Reading a nanobody interface through its mutants

The target is a DUF3783 domain-containing protein from Spirochaetales.

Target sequence: MNNPVIVMHGFTHEQMISIMRAAKAAAKEAGVDPLSIAFSSSTPTNMEWKLKDLIAEVREEHEYMKKNPPNGGRVV

Starting nanobody, numbered sequentially rather than by an antibody scheme: EVQLLESGGGLVQAGDSLRLSCAASGRATSEYSMGWFRQAPGKEREFVAAIDWSGGSTYYADSVKGRFTISRDNAKNTVYLQMNSLKPEDTAIYYCAARSENRVYDFYDPDGYPYWGQGTQVTVSS

Modelled complex:
């Protein structure tokens, strides 16, 4: 699976959330599943990584979430 | 993967304090933004508090501001929720949640957190 990744650098947390919401809305208009997009932020740690490693890590966690969705707190 | 285990729940009286703990294993808490959510019977899971990976930014639901404090101790690999001035409305199962530092999510949205604990019951009687 080659889910798209958007990497943000230089934004505050609130700005990143706002941009993420706008990007999901635009993706929906463009025929892209908004839930397929993995959003990433630079950190002091990952700034030291090769870009391919950051993309791979972000994709891996995204796929984990798709396979293990939250139950909305429902008790089974 | 990170595994999360909540503890510290129990039965208390209105006005009491409790401290919940969320112990992480498999990965260090310094690699994750952490959140607390709660769910009362018959209600949707709701956001309570979050702390970013740096520990410098904390976020709270309006209903708990001034009463609850989220914190973490990276040396103990544990995140805490200090709950003061508890009310019967705070009665719920409290869940700890985590997401990696490399991903951006709306911290209010439980769908943005891939990793969850099993929950700990907090009951506040009047």
């Amino acid at each position: 699976m080659n889910n798209p990744v958007i990497v943000m650098h230089g934004f505050t947390h609130e700005q990143m959330i706002s941009i993420m919401r706008a990007a999901k809305a635009a993706a929906k208009e463009a025929g892209v599943d908004p839930l397929s997009i993995a959003f990433s932020s630079s950190t002091p740690t990952n700034m030291e990584w090769k870009l391919k490693d950051l993309i791979a890590e972000v994709r891996e966690e995204h796929e984990y979430m798709k396979k293990n969705p939250p139950n909305g707190g429902r008790v089974v | 993967e990170v595994q999360l285990l909540e503890s510290g729940g129990g039965l208390v009286q209105a006005g009491d304090s409790l401290r919940l703990s969320c112990a992480a294993s498999g990965r260090a808490t310094s690699e994750y933004s952490m959140g607390w959510f709660r769910q009362a019977p018959g209600k949707e899971r709701e956001f309570v508090a979050a702390i970013d990976w740096s520990g410098g930014s904390t976020y709270y639901a309006d209903s708990v501001k001034g009463r609850f404090t989220i914190s973490r101790d990276n040396a103990k690999n544990t995140v805490y929720l200090q709950m003061n001035s508890l009310k019967p409305e705070d009665t719920a199962i409290y869940y700890c949640a985590a997401r990696s530092e490399n991903r951006v999510y709306d911290f209010y949205d439980p769908d943005g957190y891939p990793y969850w604990g099993q929950g700990t019951q907090v009951t506040v009687s009047s």

Every structure and binding outcome here is a computed prediction, and nothing has been measured.

Q: What do R99K+S100R+P110G, all in CDR3, do to the starting nanobody?

A: The mutant is predicted to bind worse. Originally, binder S100 hydrogen-bonds to the target's helical E61, while R99 and P110 only graze the target. The mutant cannot be placed reliably, so its contacts offer no explanation. The starting design remains the incumbent, the design to beat.

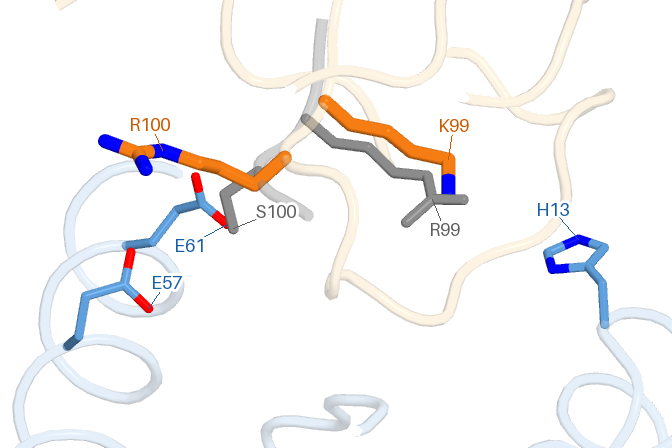
S100R and R99K near target H13, E57 and E61, with old side chains gray, new ones orange and target residues blue. In every panel, a dashed line is a polar contact in that particular model; the description keeps to bonds found in a majority of the models.

Q: How does E31N+Y108R fare, with replacements in CDR1 and CDR3?

A: It is predicted to bind much better. Neither original residue holds a steady contact. Now binder N31 hydrogen-bonds to target T45, and R108 forms a salt bridge with target E14, despite the like charge of target R21 nearby. Both new polar pairings plausibly contribute, though their shares are unknown. This mutant becomes the incumbent.

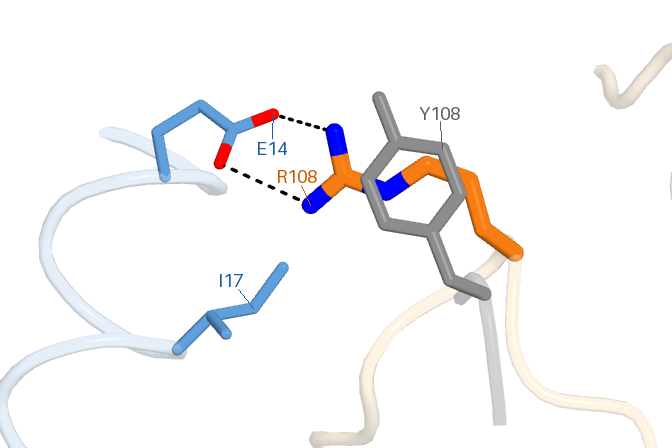
Y108R beside target E14 and I17.

Q: What about D111N in CDR3?

A: Predicted binding is essentially unchanged. Binder D111 brushes target M65 and P70, and N111 brushes M65 and R74. The charge seems to matter little at such a loose contact, and the incumbent stays.

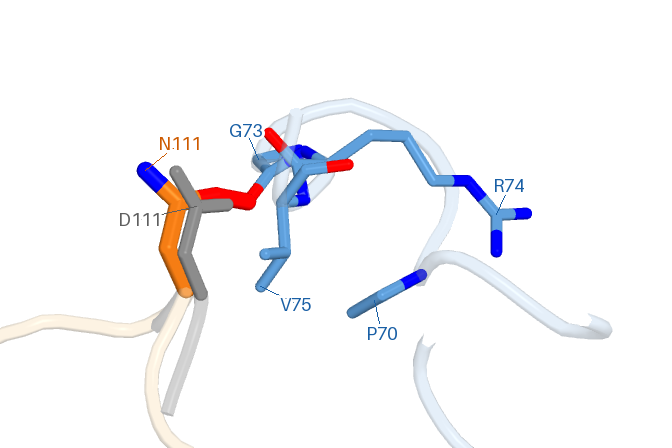
D111N with target P70, G73, R74 and V75.

Q: What follows from S57L in CDR2?

A: It is expected neither to help nor to hurt. Leucine reaches target H13, where serine had no steady partner, but the backbone hydrogen bond from binder Y105 to H13 disappears. Gains and losses may cancel, and the replacement is not kept.

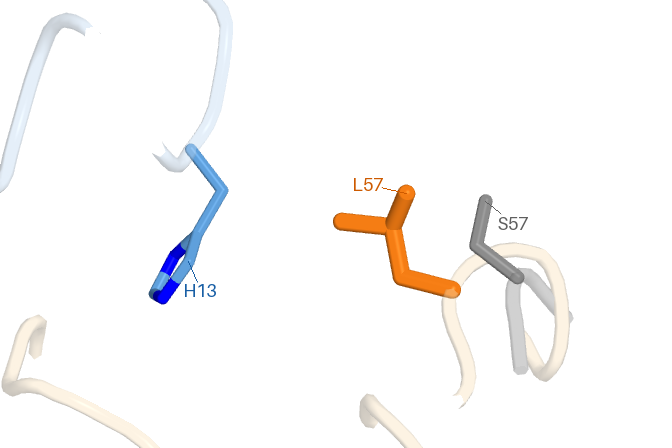
S57L beside target H13.

Q: How does R103L+P110E+D111N, all in CDR3, compare with the incumbent?

A: This combination is predicted to improve binding. Binder L103 gives up arginine's salt bridge with target E61 but lies against E61 and M65, while binder S100 regains a hydrogen bond to E61. E110 rests on target P70, which proline only grazed, and N111 stays peripheral. Since D111N alone was neutral, closer packing at 103 or 110 is the likelier cause. All three are carried forward.

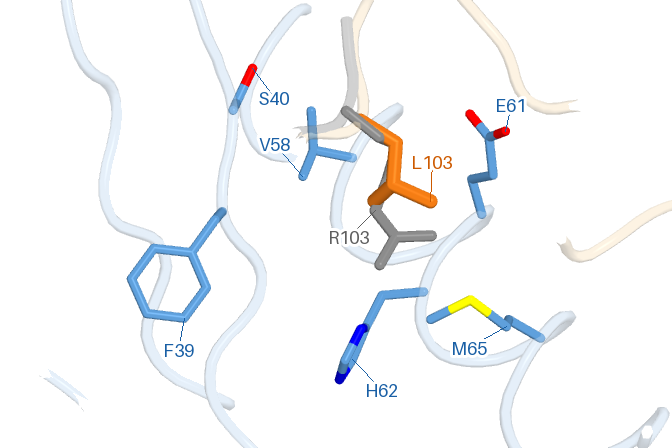
R103L among target F39, S40, V58, E61, H62 and M65.

Q: What happens with Y105D+D106A+G112Y in CDR3?

A: The mutant is predicted to bind much worse. Binder D105 loses tyrosine's contact with target M65, and A106 cannot make aspartate's salt bridge with target R21. Y112 does reach target M20 and V76, which glycine did not. Losing a nonpolar contact and a charge pair may outweigh that gain, or the tyrosine may itself be a burden.

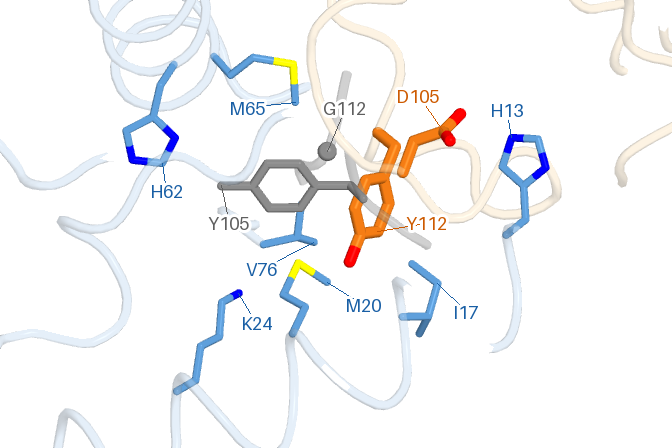
Y105D and G112Y with target H13, I17, M20, H62, M65 and V76.

Q: And G112L on its own?

A: A large impairment of binding is predicted. Leucine, like glycine, merely skims target M65, while binder E101 loses its hydrogen bond to target T43 and N102 leaves target L54. These distant losses suggest that CDR3 needs glycine's small size or backbone freedom to hold its shape.

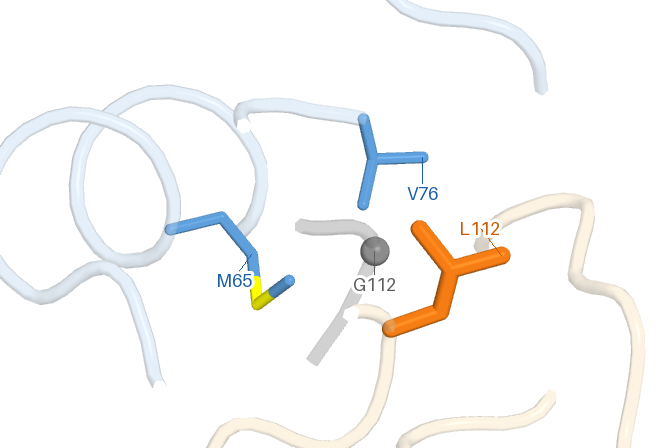
G112L near target M65 and V76.

Q: Where does F107R+E110D+Y113W in CDR3 lead?

A: These replacements are expected to hurt considerably. Binder F107 lies against target H13 and E110 against target P70, whereas R107 and the shorter D110 hardly reach those partners. W113 is about as marginal as the tyrosine was. Looser packing at both sites is a plausible cause.

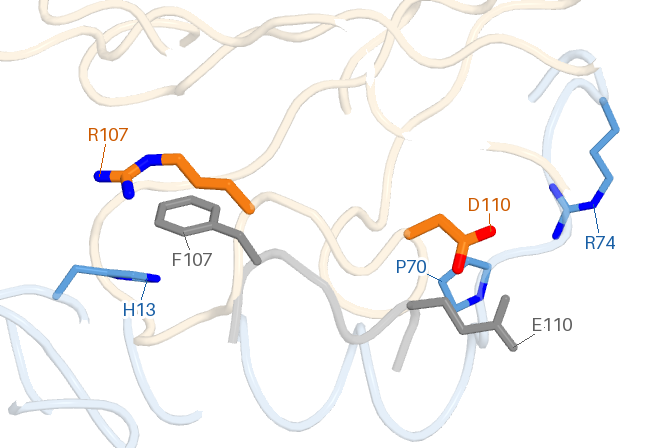
E110D and F107R with target H13, P70 and R74.

Q: What is the effect of E101Q+V104Q+D106W in CDR3?

A: The mutant is predicted to bind far worse. In the incumbent, binder E101 hydrogen-bonds to target T43, V104 sits against target M16 and the F39 to S41 strand, and D106 pairs with target R21. No dependable arrangement emerges for the mutant, so which of these changes matters most is unclear.

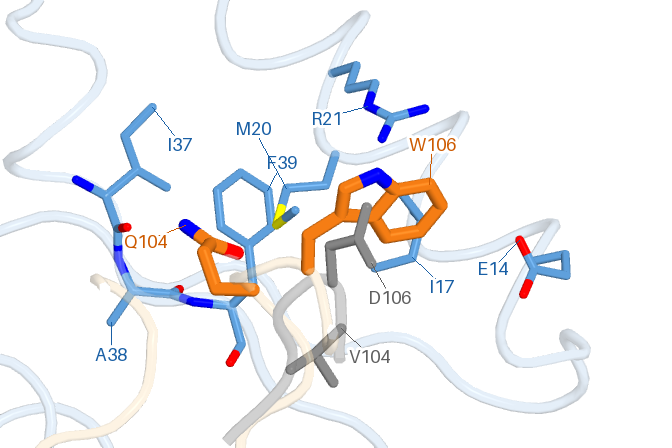
V104Q and D106W laid onto the earlier design's pose, near target I17, M20, R21 and F39.

Q: What does Y105W do in CDR3?

A: It is predicted to impair binding. Tyrosine lies against target M65, but tryptophan contacts target H13 on another helix instead. The larger ring may not fit where tyrosine sat, and the incumbent stands.

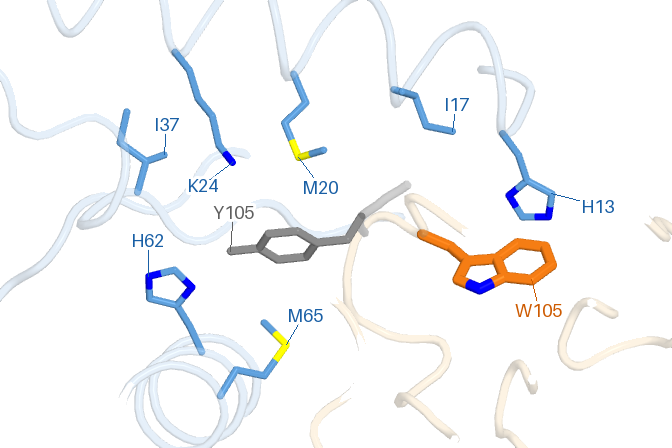
Y105W among target H13, I17, M20, H62 and M65.

Q: What does Y105V do at the same position?

A: With valine, the nanobody is predicted to bind better. V105 keeps the contact with target M65 and makes a backbone hydrogen bond to target H13, which also gains a hydrogen bond from binder D52. A compact nonpolar side chain apparently lets the loop meet both helices, whereas tryptophan and aspartate each gave up M65. This is the new incumbent.

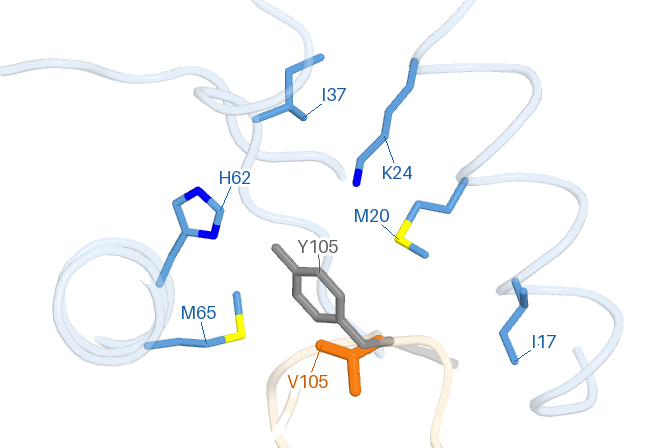
Y105V among target I17, M20, H62 and M65.

Q: How does S100H+F107L in CDR3 turn out?

A: The pair is expected to hurt a great deal. Binder H100 touches target E61 and Y64 but lacks serine's hydrogen bond to E61. L107 stays on target H13, adding a backbone hydrogen bond, yet loses phenylalanine's reach to E14 and I17. Either the small hydroxyl or the broad ring could be what is missed.

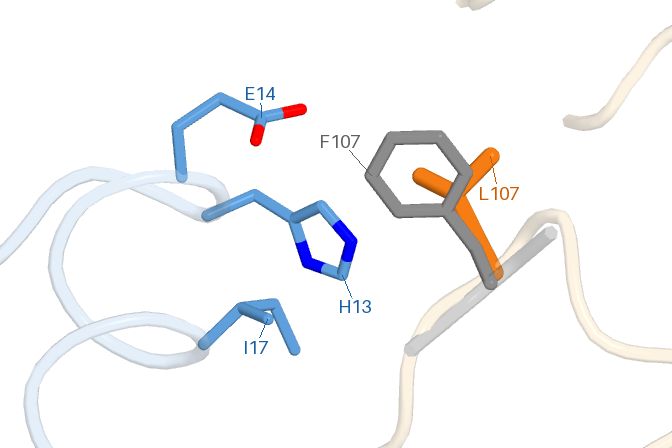
F107L against target H13, E14 and I17.

Q: What comes of S30K+S54N+G112E, one replacement in each CDR?

A: The mutant is predicted to bind worse. Binder K30 turns serine's hydrogen bonds with target E57 and E61 into salt bridges, and N54 extends the contact with target P44 to T43. E112 only skims target M65, as glycine did, while binder E110 leaves target P70. Given G112L, losing the glycine is a reasonable suspect, though it is not isolated here.

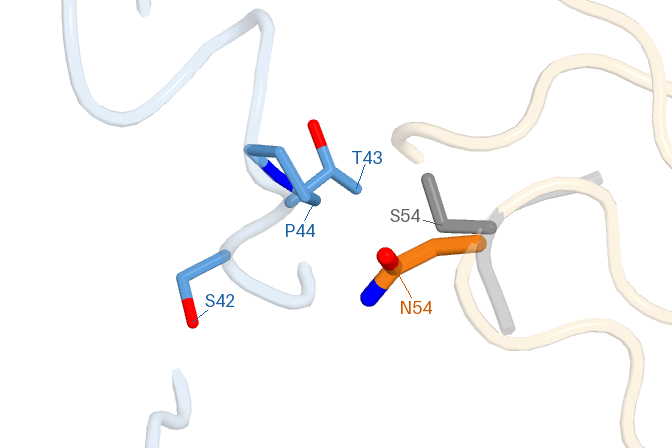
S54N beside target S42, T43 and P44.

Q: What about S54Q+N111Q+Y115F, in CDR2 and CDR3?

A: Together they are predicted to impair binding. Binder Q54 loses serine's contact with target P44, and Q111 loosens asparagine's contact with target P70. F115 meets target Y64 just as tyrosine did. The longer glutamines may sit less neatly against these loop prolines.

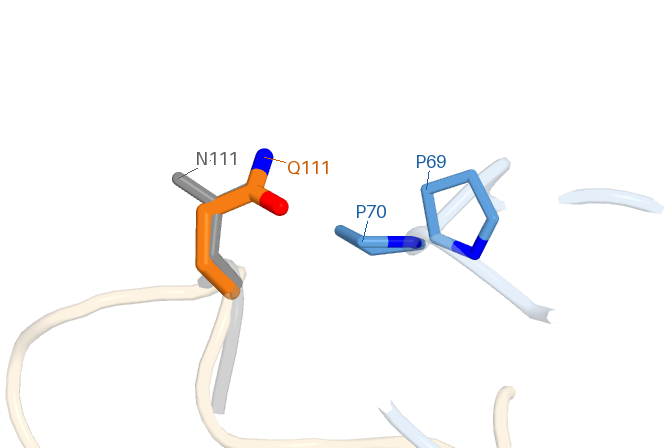
N111Q near target P69 and P70.

Q: How does N102F in CDR3 fare?

A: It is predicted to bind much worse. The backbone hydrogen bonds to target S40 and S41 survive, and the ring touches target W49, E57 and V58. However, phenylalanine cannot make asparagine's hydrogen bonds to target N46 and E61, and nearby bonds to target T43 and T45 vanish too. This site appears to need a small polar group more than extra nonpolar surface.

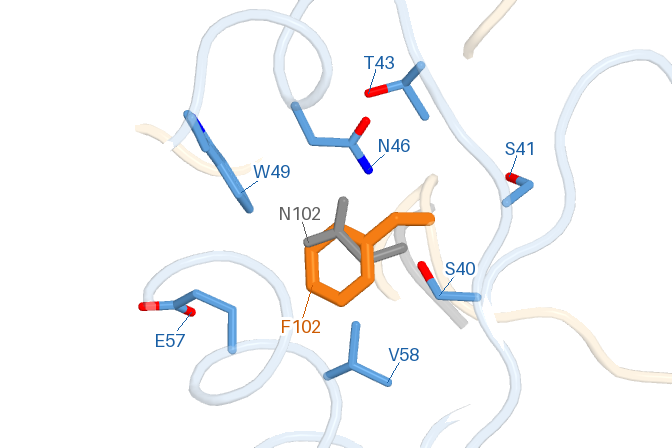
N102F among target S40, S41, N46, W49, E57 and V58.

Q: What happens with V104N in CDR3?

A: This replacement is expected to hurt badly. Valine nestles against target M8, M16 and F39 to S41, and its backbone hydrogen-bonds to that of F39. Asparagine makes only glancing contacts and loses that bond, and the whole binder shifts. A polar amide probably cannot anchor in this largely nonpolar pocket, which also fits the mutant containing V104Q.

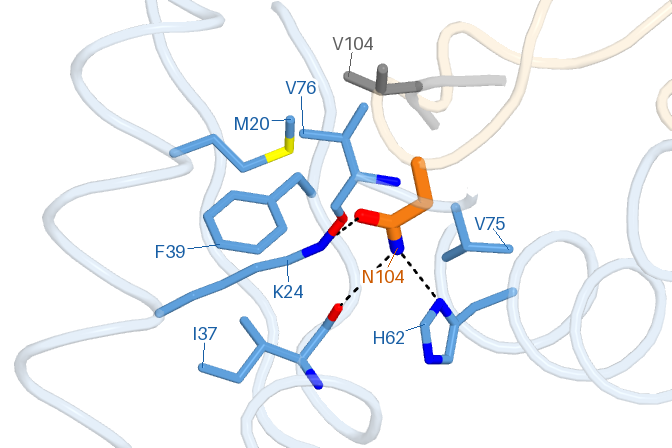
V104N, with the old binder laid onto the new pose, near target M20, F39, H62 and V76.

Q: What do R99Y+E101L do in CDR3?

A: They are predicted to impair binding severely. Binder Y99, like arginine, makes little contact. L101 still touches target T43 but cannot hydrogen-bond to it as glutamate does, and binder N31 and D52 lose their bonds to target T45 and H13. A disturbed polar network may be responsible, although either replacement could be behind it.

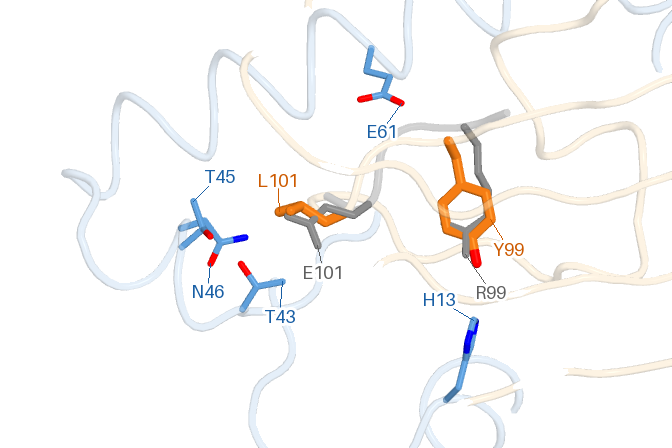
E101L and R99Y with target H13, T43, T45, N46 and E61.

The best design overall is the last incumbent, carrying E31N+R103L+Y105V+Y108R+P110E+D111N. Its interface is modelled with confidence, and it is predicted to bind much better than the starting nanobody.

Final sequence: EVQLLESGGGLVQAGDSLRLSCAASGRATSNYSMGWFRQAPGKEREFVAAIDWSGGSTYYADSVKGRFTISRDNAKNTVYLQMNSLKPEDTAIYYCAARSENLVVDFRDENGYPYWGQGTQVTVSS

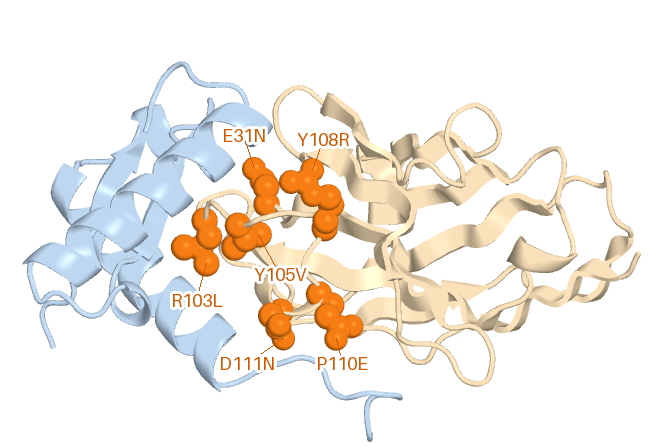
The final complex, with the target pale blue, the binder pale orange and side chains that differ from the start as orange spheres.

The predictions favor a binder whose CDR3 runs along the target's F39 to S41 strand and meets the neighboring helices. The clearest needs are binder N102, a small polar residue bonding to target N46 and E61, and V104, a nonpolar anchor against target M8, M16 and F39. Position 105 favors compact valine against target M65, and 112 favors glycine despite making almost no contact.

Support for the surrounding positions comes from combined replacements and is less certain. The favored design has hydrogen-bonding side chains at binder 31, 100 and 101 for target T45, E61 and T43. It pairs binder D106 with target R21 and binder R108 with target E14, places L103 against the target's E61 helix, and lays F107 over target H13, E14 and I17. Binder E110 and N111 rest on target P70.

The predictions argue against an aromatic ring at 102, a polar amide at 104, tryptophan at 105 and a bulky side chain at 112. They also discourage giving up the established polar pairings for extra surface contact.